# A minibinder against bacterial aspartate kinase

This site on aspartate kinase posed a mixed chemical problem: exposed strand edges offered backbone hydrogen bonds, while the neighbouring helix and sheet presented hydrophobic side chains among polar ones. The binding effects and structures described here were computed, not measured.

Target sequence: MTDPQKIETGGLIYKGHISMVGLIGIPTQPGIGGRYFSHLAEADIHVELIVNLFDGDKYDHILVCVDRDNFDATLEITQKIHEMVGSQSIIHDRNVALVCISSLDFEESQVIAGHMFKTLGDNDINILGISSSVSSVTCMIEDKDLDKALFELRQAFIL

Starting binder: SPRQVIFVRSGDKIIVGVKAELSEEDKEKAREYMKEIKEAAKKGDEDRLIEVAYELLRFLEERQ

Structure prediction before any mutation:
């Protein structure tokens, strides 16, 4: 008999040993994002996650997650783009991790999100960022919490 | 597929935004949610922060 409190999913994907760097308050002009990513690619920096955000106004934000070994290089490139395009600021966190749970069914990501947030919160794991799609929910957490997050999420979901 | 609801925290800073193609009416509602998320973060009210982030996520998914 399956555990009736577990939610069936399409699986869990995670990545530790990563850093986040964000370019904040970019003027909304075509091509700035492409220029940023071209510089990262030229430096052979693999990007684990790209999030482009509108804040509901005339500015964009771009956040990337990279392998921690590439943090200094990514930050240096981000500083150059920041100065070149006149963005407002840079944010960063050297020691983060990503956990992502995919849904099995078409419109189940809201159920996954609620259960995921509760599981992490009940275990004193700070959620540093949230992203979702119709088929998945991703949380950014502190890298030090990754093992605990994986243990608790594996108990809370059918993966 | 389009990504929904995003906040990211770094130290005392919080960046709140959406990655969605929204009508102007829906953008205004999203801005109200985002403002509330920023206020909860400023107060250190973690339960409220996550609650409103979840509400914004649901709002955006209904508009797909």
């Amino acid at each position: 008999m399956t555990d009736p409190q577990k939610i069936e999913t399409g699986g869990l994907i995670y990545k530790g040993h990563i850093s986040m760097v964000g370019l904040i308050g970019i003027p909304t002009q075509p091509g700035i994002g492409g220029r940023y990513f071209s510089h990262l690619a030229e430096a052979d920096i693999h990007v684990e996650l790209i999030v482009n955000l509108f804040d509901g106004d005339k500015y964009d934000h771009i956040l990337v997650c990279v392998d921690r070994d590439n943090f200094d290089a990514t930050l240096e490139i981000t500083q150059k783009i920041h100065e070149m395009v006149g963005s407002q600021s840079i944010i960063h966190d050297r020691n983060v991790a990503l956990v992502c749970i995919s849904s099995l069914d078409f419109e189940e990501s809201q159920v996954i999100a609620g259960h995921m947030f509760k599981t992490l919160g009940d275990n004193d794991i700070n959620i540093l960022g949230i992203s979702s799609s119709v088929s998945s929910v991703t949380c950014m957490i502190e890298d030090k919490d990754l093992d605990k997050a994986l243990f608790e999420l594996r108990q809370a979901f059918i993966l | 597929s389009p990504r929904q609801v995003i906040f990211v925290r770094s130290g005392d800073k919080i960046i709140v935004g959406v990655k969605a193609e929204l009508s102007e009416e829906d953008k205004e509602k999203a801005r109200e949610y985002m403002k509330e998320i920023k206020e909860a973060a400023k107060k250190g009210d973690e339960d409220r922060l996550i609650e409103v982030a979840y509400e914004l996520l649901r709002f955006l998914e209904e508009r797909q």

The binder's first strand paired with the target at Leu128, Ile130 and Ser132, and its second with target Phe54. Its first helix lay beside the target's Asp55–Gly56 loop, and its second faced the target helix bearing Gln110, Ala113 and Phe117. Every change was made in the binder, starting from the current lead.

## The second helix and the strands

Tyr54→Met left predicted binding essentially unchanged. In the second helix, tyrosine had hydrogen-bonded to the backbone of target Gln110 and packed against Ala113, Gly114 and Phe117. Methionine kept that packing without the bond, suggesting the bond added little.

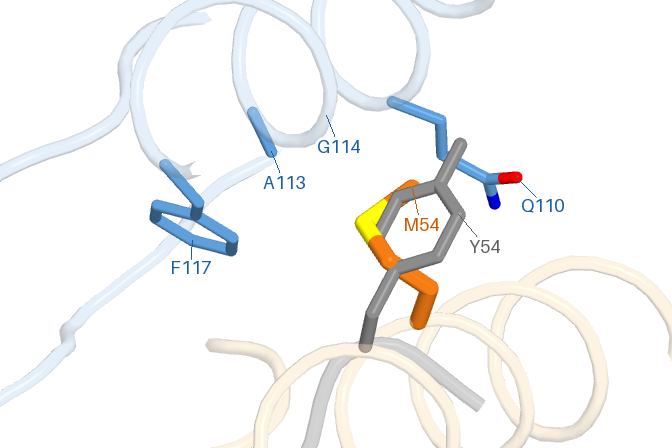
Tyr54→Met beside target Gln110, Ala113, Gly114 and Phe117, with the old side chain gray, the new one orange and the target blue. Here and below, any dashes link polar atoms that lie close in one sampled model; the discussion ignores those that don't recur across predictions.

Gln4→Leu + Tyr54→Asn + Leu57→Thr ranked worse. Asn54 rested on target Gln110 but abandoned Ala113, Gly114 and Phe117, while Thr57 reached target Phe106. Leu4 touched target Ser133 in place of the glutamine's backbone bond to Ser132. Reduced hydrophobic cover may have mattered, though no single change could be blamed.

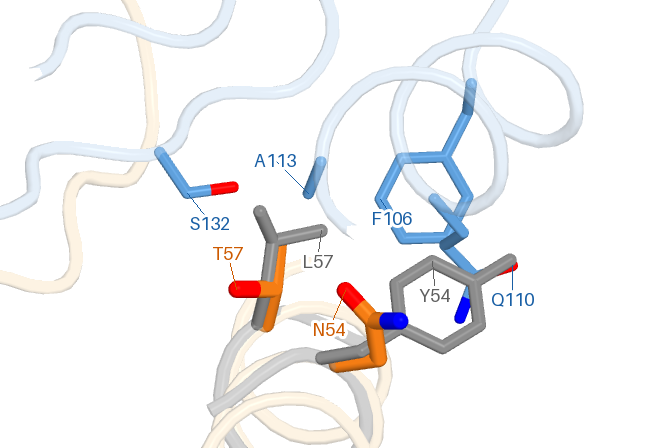
Tyr54→Asn and Leu57→Thr near target Phe106, Gln110, Ala113 and Ser132, with the old binder laid onto the new pose.

Ile6→Tyr + Ser10→Leu + Met34→Tyr + Glu62→Thr was predicted to impair binding severely, and no reliable complex emerged. In the first strand, Ile6 had fitted against target Val51, Leu53 and Ser131, where a tyrosine ring may have been too bulky.

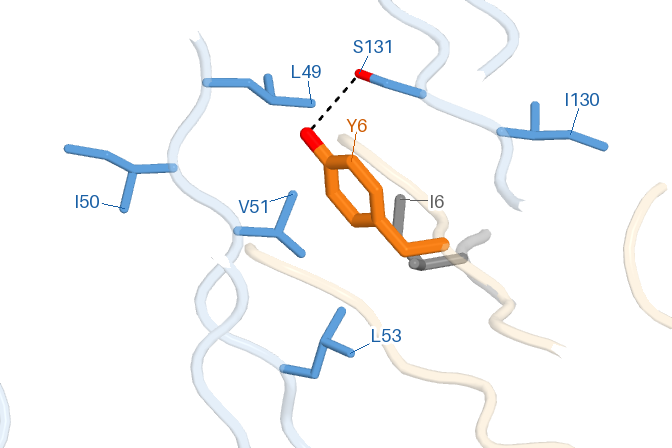
Ile6→Tyr among target Leu49, Ile50, Val51, Leu53, Ile130 and Ser131.

Pro2→Phe was predicted to be tolerated. The proline, in the N-terminal loop, had only grazed target Ser132 through Val134, and phenylalanine found no stable partner.

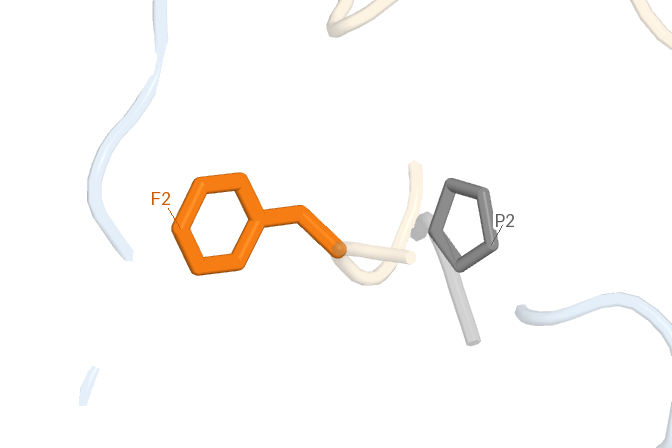
Pro2→Phe, with no target residue near enough to draw.

With Gly17→Asp + Val18→Glu + Lys19→Glu, predicted binding was greatly reduced and the placement uncertain. This stretch of the second strand had paired with target Phe54 through Val18. The new acids may have been repelled by target Asp55 and Asp57, or crowded the pairing.

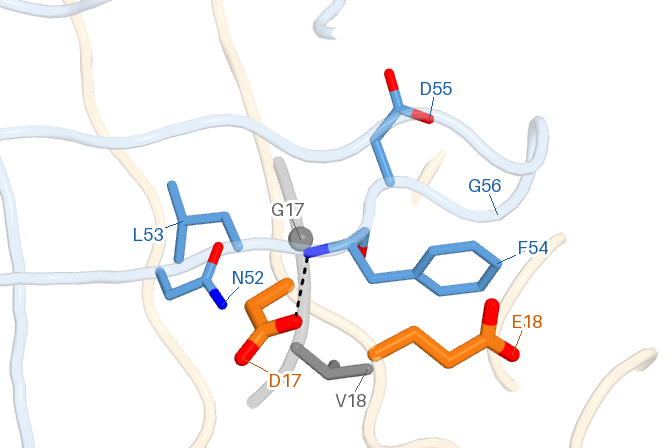
Gly17→Asp and Val18→Glu beside target Asn52, Leu53, Phe54, Asp55 and Gly56.

Lys13→Leu + Tyr54→Arg + Arg58→Tyr ranked worse and gave no dependable pose. Lys13 had scarcely met the target, whereas Tyr54 and Arg58 had both contacted its helix. A charge at binder position 54 plausibly suited the nonpolar surface around target Ala113 poorly.

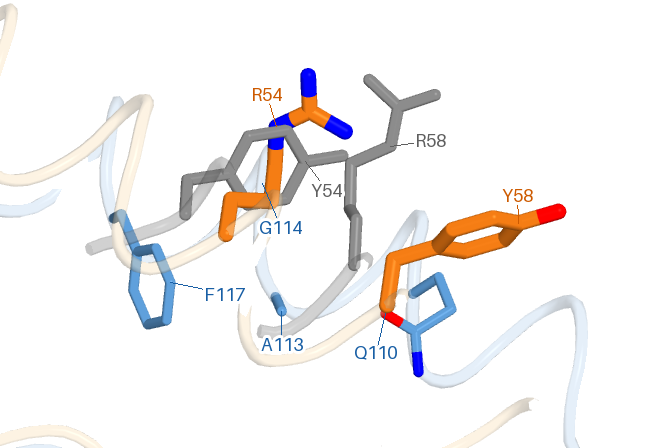
Tyr54→Arg and Arg58→Tyr facing target Gln110, Ala113, Gly114 and Phe117.

Phe7→Gln + Gly17→Met + Glu61→Tyr was predicted to be very damaging, leaving the binding mode unresolved. Phe7 had covered target Ile127 through Ile130, and Glu61 had hydrogen-bonded to target Ser109. Losing these contacts, or adding bulk at the glycine, could have been responsible.

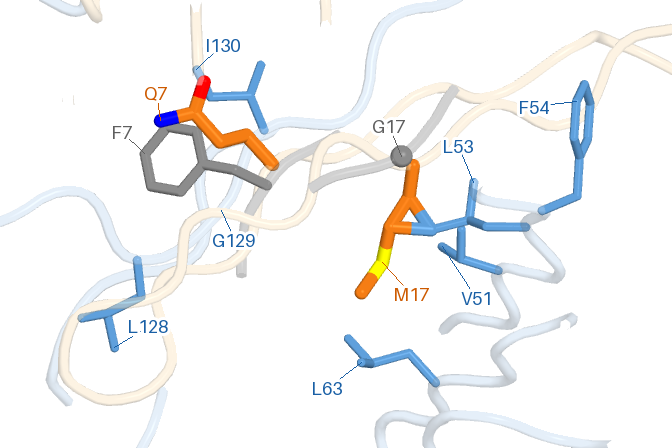
Phe7→Gln and Gly17→Met near target Val51, Leu53, Phe54, Leu63 and Leu128 through Ile130.

## The helix face and its neighbouring strand

Tyr54→Phe was predicted to improve binding greatly and became the current lead. Removing the hydroxyl ended the bond to target Gln110, and the pose shifted: the ring left Gly114 and Phe117 to lie against target Ser109, Gln110, Ala113 and Ser132. Binder Val5 gained a backbone bond to Ser132, and binder Val18 and Lys27 packed on the target's own Phe54. The ring apparently could settle where a hydroxyl would have been awkward to bury.

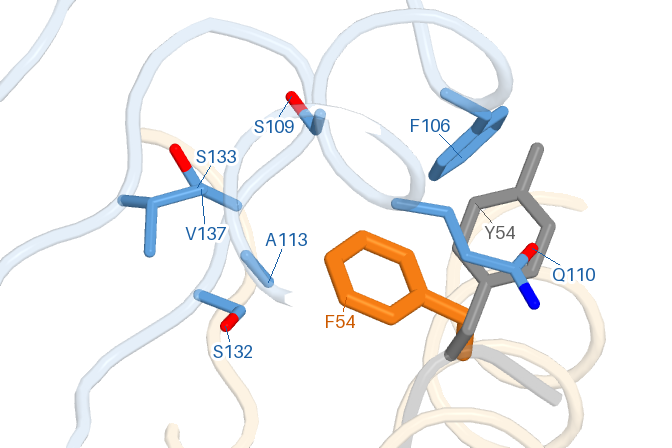
Tyr54→Phe among target Phe106, Ser109, Gln110, Ala113 and Ser132, with the old binder laid onto the new pose.

Glu28→Lys + Leu49→Met + Ala53→Gln ranked better and was carried forward. None of these positions had held a steady contact. In the second helix, the longer Met49 now reached target Phe117, and Gln53 packed against and hydrogen-bonded to target Ser132. Lys28 remained uninvolved, making the other two the likelier contributors.

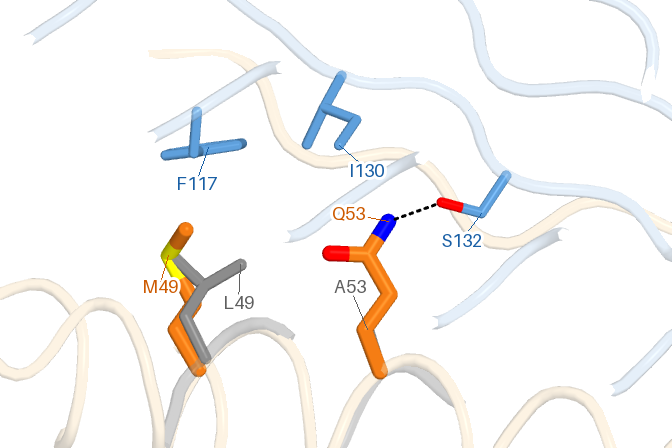
Ala53→Gln and Leu49→Met beside target Phe117, Ile130 and Ser132.

After Ser10→His, predicted binding was unchanged. Histidine kept the first strand's contact with target Ile91 and added a hydrogen bond to the His92 backbone. Binder Gln53 lost its hold on target Ser132, perhaps offsetting the gain.

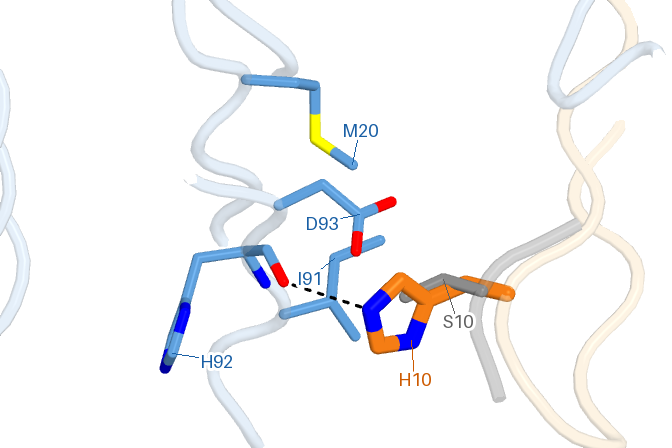
Ser10→His near target Met20, Ile91, His92 and Asp93.

## The first strand and adjoining helix contacts

Val5→Thr + Ile6→Val + Phe7→Lys + Val8→Thr ranked far worse, with no trustworthy pose. This segment had paired with target Ile130 and Ser132 and packed on Val51, Leu53 and Ile130. Although threonine suits strands, the more polar side chains probably matched this hydrophobic surface badly.

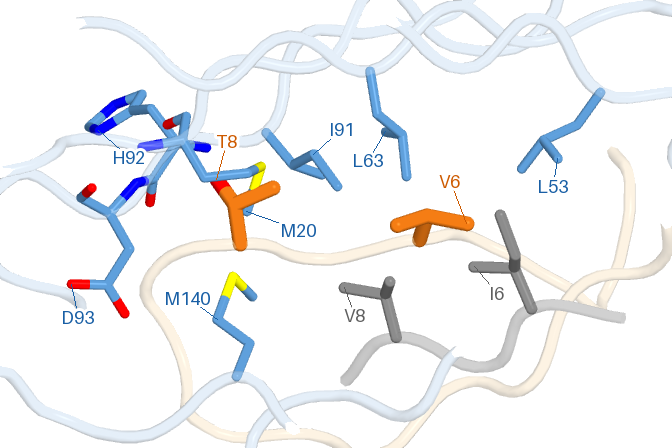
Ile6→Val and Val8→Thr near target Met20, Leu53, Leu63, Ile91 and Met140, with the variant laid onto the earlier pose.

Phe7→Met + Ser10→Tyr + Glu51→Ile + Phe54→His was predicted to be tolerated. Met7 preserved the packing and backbone bond at target Ile130, Tyr10 added contact with target His92, and Ile51 stayed peripheral. His54 covered less surface but hydrogen-bonded to target Ser109 and Gln110, which may have compensated.

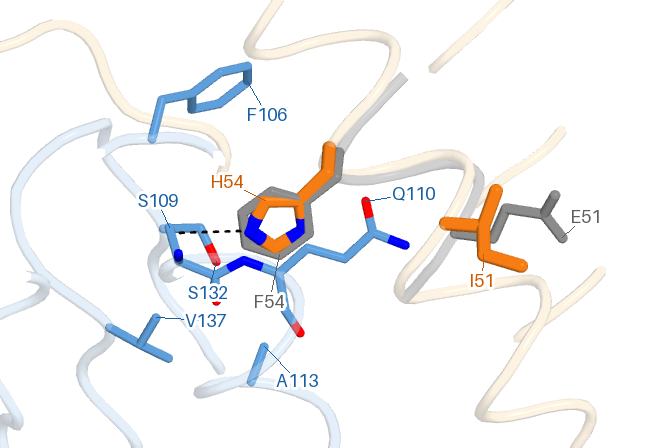
Phe54→His and Glu51→Ile near target Phe106, Ser109, Gln110, Ala113 and Ser132.

Arg9→Lys + Ser10→Pro + Arg58→Lys was predicted to impair binding sharply. The new residues kept their predecessors' contacts with target Leu128, Ile91 and Phe106, respectively, though binder Gln53 lost target Ser132. The contacts did not explain so large a drop; proline may have strained the strand.

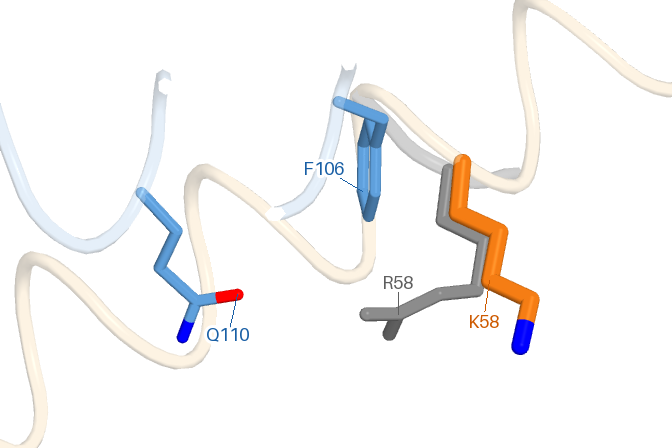
Arg58→Lys beside target Phe106 and Gln110.

Gln4→Thr + Glu46→Tyr + Phe54→Asn ranked level with the current lead. Thr4 remained marginal, and Tyr46 took over the glutamate's contact with target Phe117. Asn54 exchanged broad packing for hydrogen bonds to target Gln110, so a small polar residue could serve there in this combination.

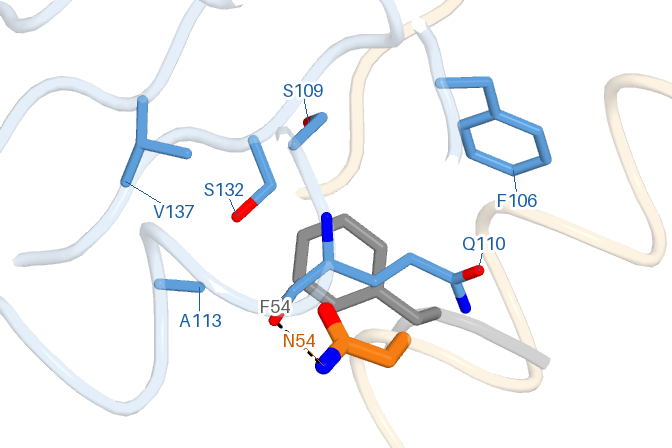
Phe54→Asn among target Phe106, Ser109, Gln110, Ala113, Ser132 and Val137.

With Phe7→Ile + Val8→Ile + Ser10→His + Glu46→Tyr, predicted binding was improved, and this variant became the current lead. Ile7 held target Ile130, and Ile8 packed on target Leu63, which valine had only brushed. His10 bonded to the backbone of target His92, while Tyr46 offered target Phe117 a ring instead of an acid. Since His10 alone had been neutral, closer hydrophobic matching seemed the likelier cause.

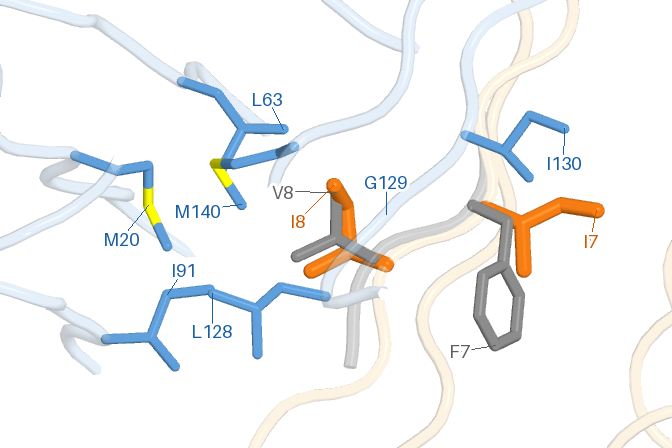
Val8→Ile and Phe7→Ile near target Met20, Leu63, Ile91, Leu128, Ile130 and Met140.

## The strands and the loop beside the first helix

Ile6→Val + Ile7→Leu + Arg31→Val + Lys42→Arg made little difference to predicted binding. Val6 lost target Val51, and Leu7 kept only the backbone bond to target Ile130. Val31 gave up a hydrogen bond to target Gly56 and a salt bridge to Asp57; Arg42 stayed uninvolved. New contacts elsewhere, including a salt bridge from binder Lys38 to target Asp55, may have balanced the losses.

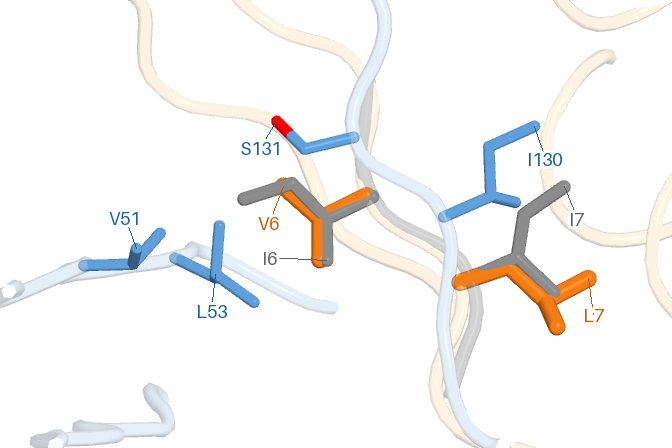
Ile6→Val and Ile7→Leu beside target Val51, Leu53, Ile130 and Ser131.

Val18→Tyr + Lys27→Leu + Leu57→Tyr ranked much worse. Tyr18 extended to target Gly56 and Tyr57 bonded to the backbone of target Val134. However, binder residues 27 and 34 lost target Phe54, and binder Arg58 lost its salt bridge to target Glu107. The larger rings may have displaced useful neighbours.

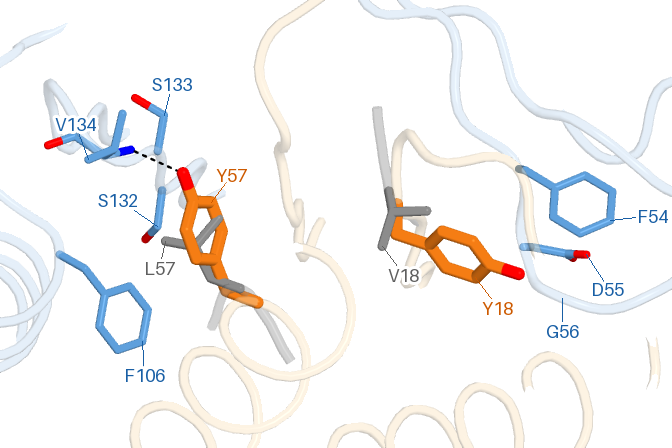
Leu57→Tyr and Val18→Tyr near target Phe54 through Gly56, Phe106 and Ser132 through Val134.

Arg9→Lys + Lys27→Arg + Met34→Ile + Tyr46→Phe left predicted binding about the same. Lys9, Arg27 and Phe46 maintained the contacts with target Leu128, Phe54 and Phe117, respectively, consistent with their similar chemistry. Ile34 kept target Asp55 but lost Phe54 and Gly56.

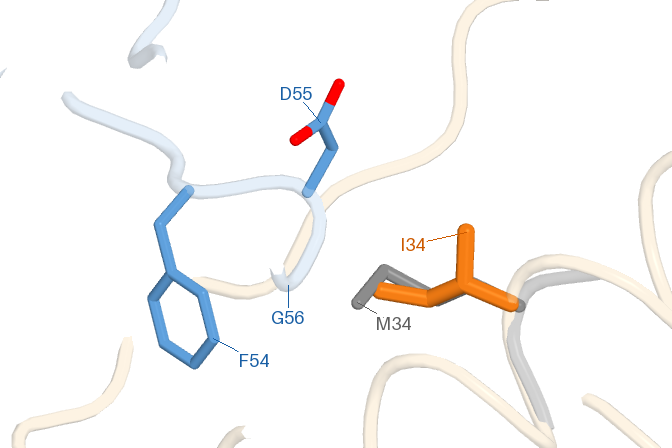
Met34→Ile beside target Phe54, Asp55 and Gly56.

Ile8→Lys + Gly17→Asn + Lys19→Ala + Arg58→Gln was predicted to be highly damaging, and the binder could not be placed reliably. Lysine put a charge where Ile8 had met target Leu63, and glutamine could not reproduce Arg58's salt bridge to target Glu107. Replacing Gly17 may also have crowded the second strand.

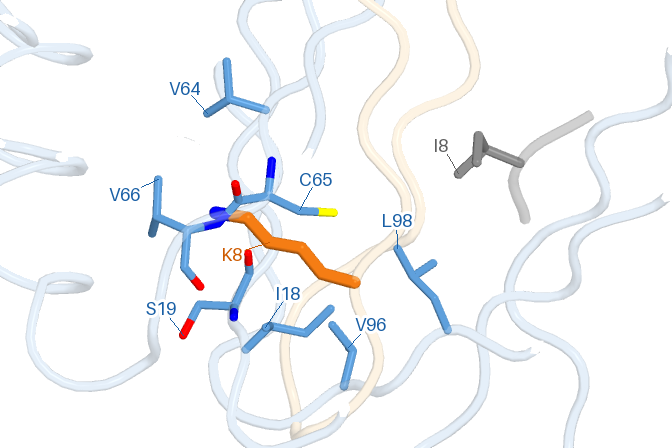
Ile8→Lys near target Ile18, Ser19, Val64 through Val66, Val96 and Leu98, with the variant laid onto the earlier pose.

## What the target wants from a binder

The best design carried Phe7→Ile + Val8→Ile + Ser10→His + Glu28→Lys + Glu46→Tyr + Leu49→Met + Ala53→Gln + Tyr54→Phe. It ranked far better than the start, with a confidently predicted interface.

Final binder: SPRQVIIIRHGDKIIVGVKAELSEEDKKKAREYMKEIKEAAKKGDYDRMIEVQFELLRFLEERQ

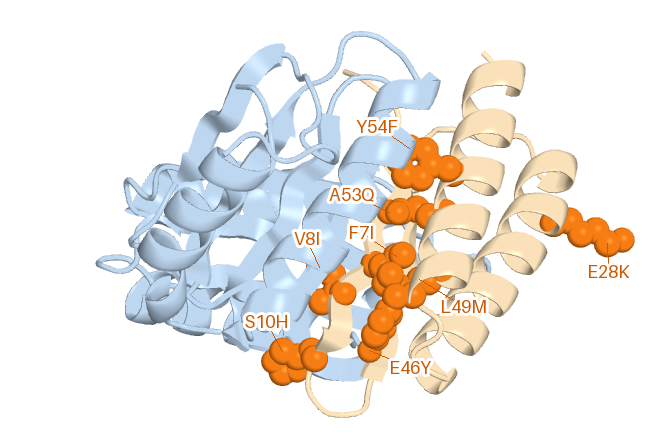
The final complex, with the target pale blue, the binder pale orange and side chains differing from the start as orange spheres.

The predictions favored backbone pairing from binder residues 5, 7 and 9 to target Ser132, Ile130 and Leu128, and from residue 18 to target Phe54. Binder positions 6 through 8 suited hydrophobic side chains, with isoleucine at each in the best design.

In the second helix, phenylalanine rather than tyrosine at 54 gave the only isolated predicted gain, although histidine and asparagine were tolerated alongside other changes. The best design also placed hydrophobic residues at 46, 49 and 50 against target Phe117, Gln53 against target Ser132, and Leu57 and Arg58 against target Phe106, with the arginine also pairing with Glu107.

The predictions argued against polar or charged residues at binder positions 7 and 8, proline at 10, bulky rings at 6, 18 and 57, and replacing Gly17 or Arg58. Each appeared only in combinations, so these cautions remained inferences.